The target was a kinesin light chain from Prymnesiophyceae, possibly a single domain of it. Its binding site was a largely helical surface, approached by a 124-residue nanobody through all three complementarity-determining loops (CDRs).

Target sequence: QLLQDKGDLTRAEALLGEALQGCRETLGDRDPKTLTSINNLSALLYAKGDLDGAEPLLREVVAGFRDTLGDGHPSTLSFIYGLASLLQEQGKLGEAIPLFREELEGCAARYGEEHKET

Starting nanobody: QVQLQESGGGLVQTGGSLRLSCKASGRTSRLNVRAWSRQAPGKQREFVASIEVELGMTYYSGSVKGRFTVSRDNAKETVYLQMNDLKPEDSAVYYCAAARGMHLVLKDRLVDYWGRGTQVTVSS

A model of the two together, with the target as the first chain:
Amino acid sequence: QLLQDKGDLTRAEALLGEALQGCRETLGDRDPKTLTSINNLSALLYAKGDLDGAEPLLREVVAGFRDTLGDGHPSTLSFIYGLASLLQEQGKLGEAIPLFREELEGCAARYGEEHKET
Amino acid sequence: QVQLQESGGGLVQTGGSLRLSCKASGRTSRLNVRAWSRQAPGKQREFVASIEVELGMTYYSGSVKGRFTVSRDNAKETVYLQMNDLKPEDSAVYYCAAARGMHLVLKDRLVDYWGRGTQVTVSS
């Protein structure tokens, strides 16, 4: 079971890497489908425990969505939370804390606008 | 507090179809990922499919890719799992999951909330 699980994840990683290469070549690095593919590969590496491999990919995703959706967009904030969580698991608290603060403040500002009448 | 309520499970013949629903209620504004996992008797719970609700990004496990489709209806706070070409090995309790962040390969430890599950039984 464990050996089969490792084989399944390795095959999945290869397939996601191939898909990502195709997206970059055909759609460009900032296209939502390319960013989705990068995120999927990062999430797989994270699930495998390869935090060092996942980090640069998730940083690229965050930068991409900041550029295309803006820093306050709910999806951008969710990606920032994901990156902060990964950094926290790596023990990089100095980098994680500002990102958690950004996500919290962004969600609070959005929540305040959504509920200012109430 | 967030509650996830699955529905749509049941008994179906091999080759048949079912559509599961998962309705979310409560403070869902930060729970951008929804997912389906399943657990057959005597086996570990396994990831099936996921969707990010703002952008519609999806991910499928290899065992269900091409047969299952996840979708969302944000106005109803509901996600769906359309299961086609069902096989006996798809029989399991299917759980809805919700999480913060954007990890579409959603391991159990990243799940913030679980539903109670709905049984799917595929007979030969």
């Amino acid at each position: 079971q464990l050996l089969q699980d490792k084989g399944d994840l390795t095959r999945a990683e290869a397939l996601l890497g191939e898909a990502l290469q195709g997206c970059r070549e055909t759609l460009g690095d900032r296209d939502p489908k390319t960013l989705t593919s990068i995120n999927n590969l990062s999430a797989l590496l994270y699930a495998k425990g390869d935090l060092d491999g996942a980090e640069p990919l998730l940083r690229e995703v965050v930068a991409g969505f900041r550029d295309t959706l803006g820093d306050g967009h709910p999806s951008t904030l969710s990606f920032i939370y994901g990156l902060a969580s990964l950094l926290q698991e790596q023990g990089k608290l100095g980098e994680a804390i500002p990102l958690f603060r950004e996500e919290l403040e962004g969600c609070a500002a959005r929540y305040g606008e959504e509920h200012k009448e109430t | 507090q967030v509650q996830l309520q699955e529905s749509g499970g049941g008994l179906v013949q091999t080759g048949g179809s079912l559509r599961l629903s998962c309705k979310a209620s409560g403070r869902t504004s930060r729970l951008n990922v929804r997912a389906w996992s399943r657990q057959a008797p005597g086996k570990q719970r396994e990831f099936v499919a996921s969707i990010e609700v703002e952008l519609g990004m999806t991910y499928y496990s290899g065992s269900v890719k091409g047969r299952f489709t996840v979708s969302r209806d944000n106005a109803k706070e509901t996600v769906y799992l359309q299961m086609n070409d069902l096989k006996p090995e798809d029989s399991a309790v299917y759980y809805c999951a919700a999480a913060r962040g954007m990890h579409l390969v959603l391991k159990d430890r990243l799940v913030d909330y679980w539903g109670r599950g709905t049984q799917v039984t595929v007979s030969s």

All structures and effects on binding were computed, not measured. Residues were numbered sequentially along each chain, without an antibody scheme. Each trial made one swap in the best design so far, initially the starting nanobody.

With R100M in CDR3, the binder was predicted to bind about as readily as before. Methionine still lay against target Y81 but gave up arginine's hydrogen bond to it, and binder N32 lost its bond to target S78. Neither bond seemed essential. The swap was not kept.

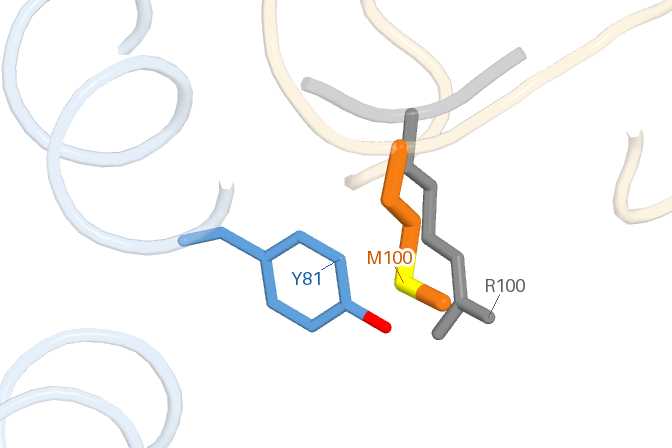
R100M beside target Y81, with the old side chain in gray, the new one in orange and the target in blue. Throughout, dashed lines are the polar contacts of just the one model drawn; the discussion ignores those that don't recur across predictions.

S29R in CDR1 left predicted affinity about where it was. Serine had only grazed target R110, whereas arginine reached target Y111 and formed a salt bridge with E114. Binder K107 lost its hydrogen bond to the backbone of target A47, perhaps offsetting the gain. Serine stayed.

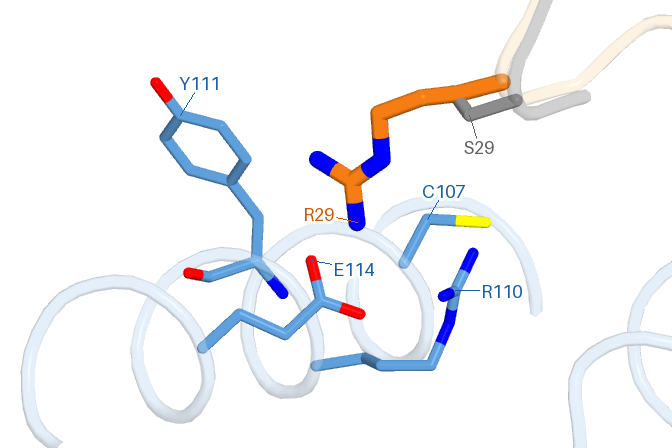
S29R with target C107, R110, Y111 and E114.

If the binder took on G101P in CDR3, its engagement was expected to be impaired. Glycine had brushed target S78, Y81 and G82. Proline rested against Y81, but the pose shifted, breaking hydrogen bonds from binder M102 and K107 to target N39 and A47, respectively. The rigid ring may have distorted the loop, and the swap was dropped.

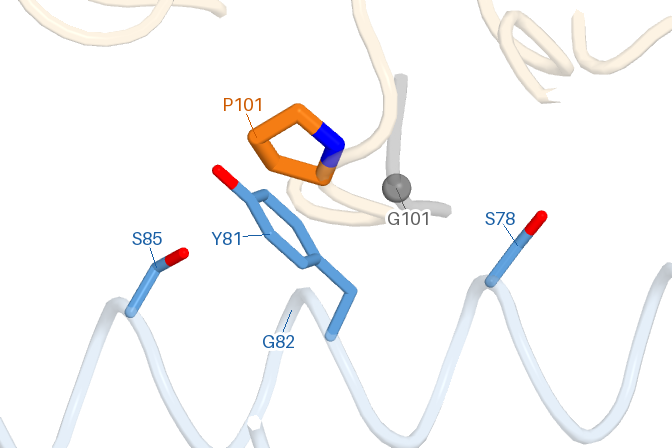
G101P with target S78, Y81, G82 and S85.

Predicted binding after S29H was essentially unchanged. Histidine traded a faint contact with target R110 for packing against Y111 and H115. As with arginine, reaching this patch brought no evident benefit, so serine remained.

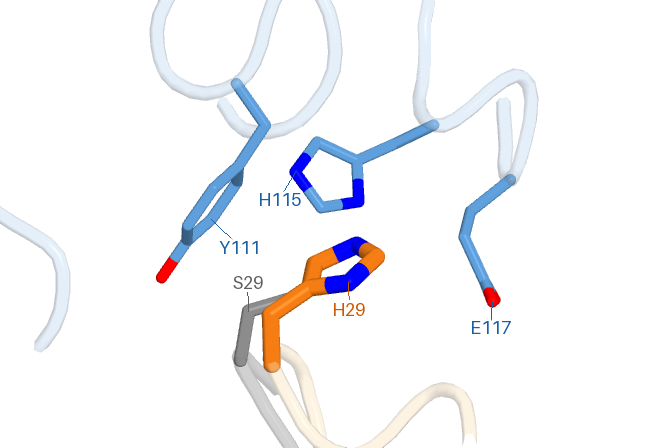
S29H with target Y111, H115 and E117.

Modelled binding after L55E in CDR2 was far weaker. Leucine had nestled against target F65, L69 and S75, and the discarded variant could not be placed reliably. Burying a carboxylate against that mostly hydrophobic patch was probably costly.

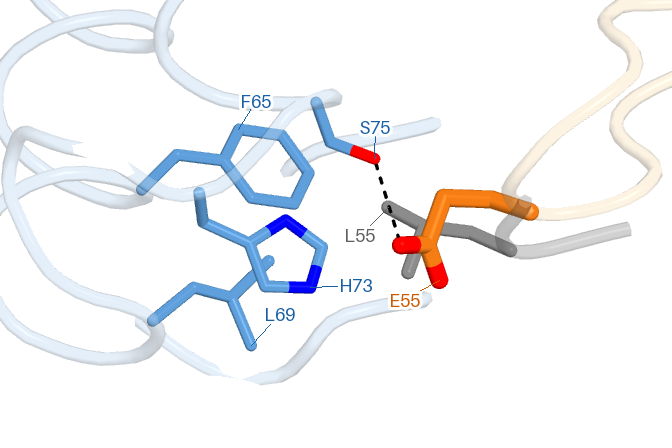
L55E with target F65, L69, H73 and S75.

E52R in CDR2 was predicted to be a large setback. Glutamate had hydrogen-bonded to target S75, and with arginine no dependable pose emerged. A longer, oppositely charged side chain may not have fitted there. Glutamate was retained.

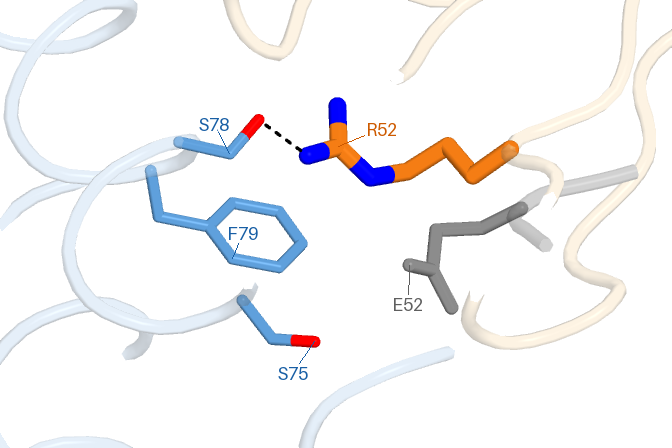
E52R with target S75, S78 and F79.

Carrying L55Y, the binder was predicted to bind far more readily, and it became the best design so far. Tyrosine kept leucine's contacts with target F65 and S75, exchanged L69 for T36 and hydrogen-bonded to S75. Its ring plausibly suited the hydrophobic patch while its hydroxyl added polarity without glutamate's charge. The pose also moved, bringing binder H103, L104 and V105 against target L86, A43 and Y46, respectively, at the expense of some earlier packing.

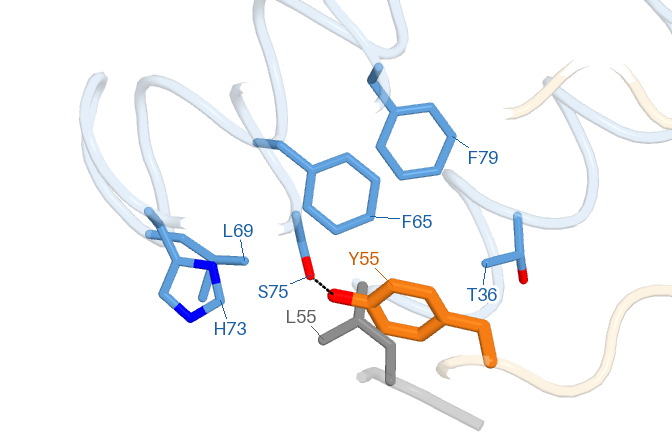
L55Y with target T36, F65, L69, H73, S75 and F79.

G101L sharply weakened predicted affinity and was set aside. No trustworthy pose was found, but glycine's light contacts with target S78, Y81 and G82 suggested that a bulky, branched side chain would crowd that helix.

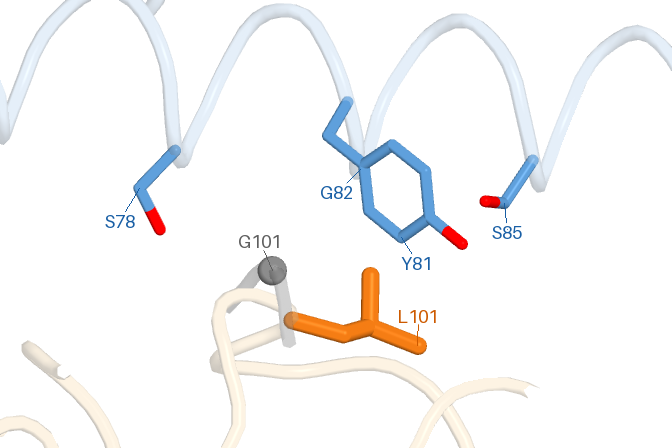
G101L with target S78, Y81, G82 and S85.

With R30N in CDR1, engagement was expected to be preserved. Asparagine lost arginine's salt bridge to target E103 and most of its contact with C107, while binder Y59 gained packing against target A43. The salt bridge thus appeared dispensable, although the swap was not adopted.

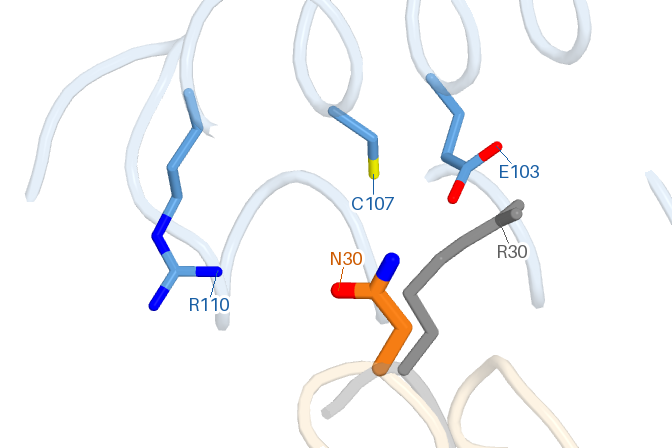
R30N with target E103, C107 and R110.

Computed binding after Y59V in CDR2 was greatly reduced. Tyrosine had leaned on target L44, whereas valine, probably too short, found no lasting partner. The pose shifted, and binder M57, L104 and V105 lost their packing against target N39, A43 and Y46, respectively. Tyrosine stayed.

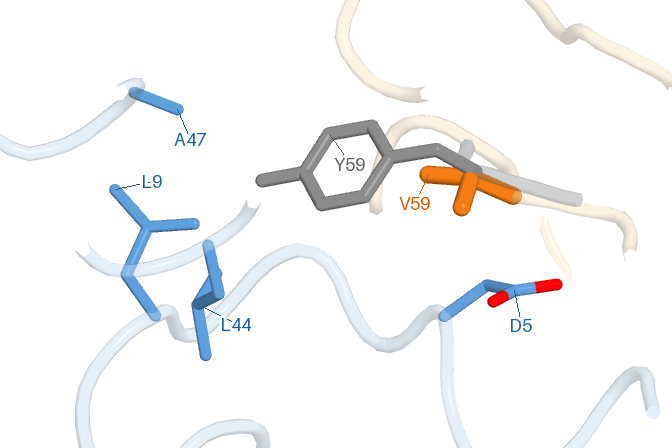
Y59V with target D5, L9, L44 and A47.

Predicted binding after N32S in CDR1 was about the same. Serine hydrogen-bonded to target S78 just as asparagine had, suggesting that either small polar residue would serve. Asparagine was retained.

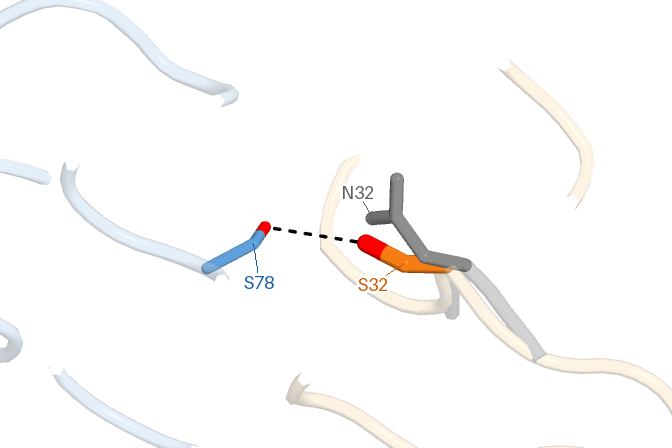
N32S with target S78.

L104N in CDR3 was a predicted improvement and was carried forward. Leucine had packed against target A43; in a shifted pose, the asparagine amide hydrogen-bonded to target S85 instead. Binder E52 gained a hydrogen bond and packing with target S75, and binder E54 met target P74. Meanwhile, binder Y55 lost its side-chain bond to target S75 and its packing against T36 and S75. The benefit may therefore have reflected the whole rearrangement as well as the new polar pairing.

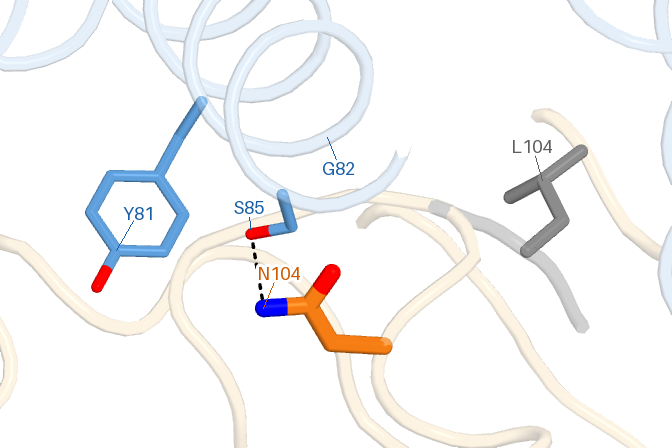
L104N with target Y81, G82 and S85, the old binder superimposed on the new pose.

With L110E in CDR3, engagement was expected to suffer. Leucine had only skimmed target Y46 and E89, and glutamate made no persistent contact. Repulsion from E89 was a plausible cause, though the mixed contact changes elsewhere did not settle the matter. The swap was dropped.

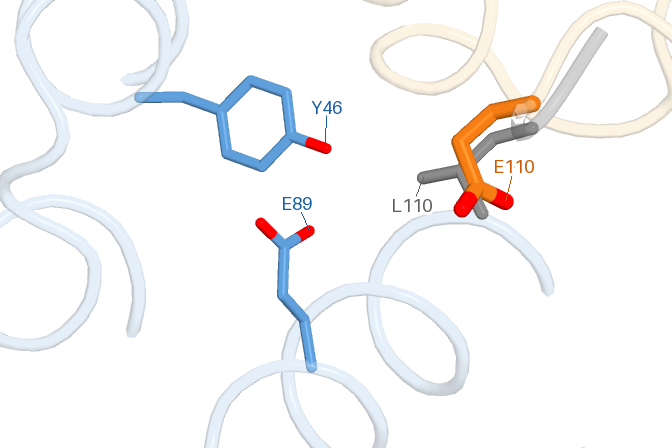
L110E with target Y46 and E89.

Modelled binding after G101N was roughly unchanged. Where glycine had made only glancing contacts, asparagine packed against target S78, F79 and G82 and hydrogen-bonded to the S78 backbone, perhaps compensating for its bulk as leucine could not. Other hydrogen bonds were lost, including that from binder R100 to target Y81, and the swap was not kept.

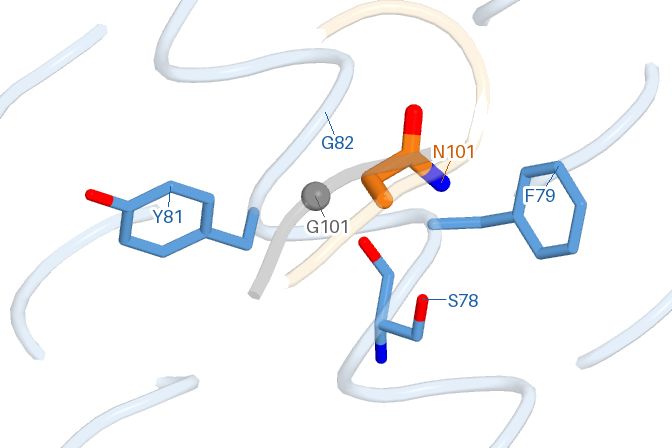
G101N with target S78, F79, Y81 and G82.

Predicted binding after G101A was stronger, and the swap was kept. Alanine replaced glycine's faint contacts with packing against target Y81. Binder N32 settled against target S78, binder R100 traded its hydrogen bond to target Y81 for a backbone bond to S78, and binder M102 lost its backbone bond to S78. A methyl group probably filled a small space without leucine's bulk or proline's constraint, although those were tried in earlier designs.

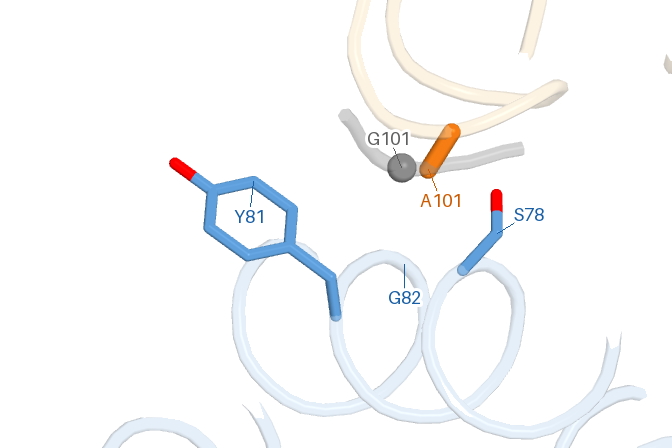
G101A with target S78, Y81 and G82.

The best design overall combined L55Y, L104N and G101A. Its interface was confidently modelled, and its predicted binding was far better than at the start.

Final nanobody: QVQLQESGGGLVQTGGSLRLSCKASGRTSRLNVRAWSRQAPGKQREFVASIEVEYGMTYYSGSVKGRFTVSRDNAKETVYLQMNDLKPEDSAVYYCAAARAMHNVLKDRLVDYWGRGTQVTVSS

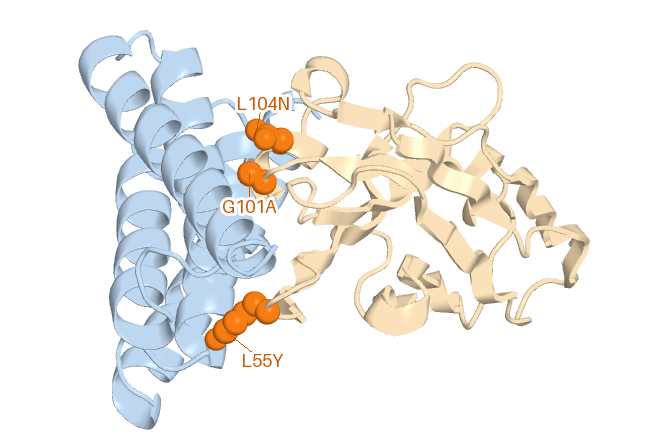
The whole final complex, with the target in pale blue, the binder in pale orange and side chains differing from the start as orange spheres.

Overall, the predictions favored aromatic residues in CDR2: binder Y55 against target P32, F65 and L69, and binder Y59 against target N40 and A43, alongside binder E52 hydrogen-bonding to target S75. In CDR3 they favored a small alanine at 101 against target Y81 and a polar asparagine at 104 facing target S85. Binder M57, M102 and H103 supplied further packing, and K107 and R109 paired with target E89, but none was varied. The swaps tried at binder positions 29, 30, 32 and 100 mattered little. The predictions disfavored glutamate at 55 or 110, arginine at 52, shortening 59 to valine, and proline or leucine at 101.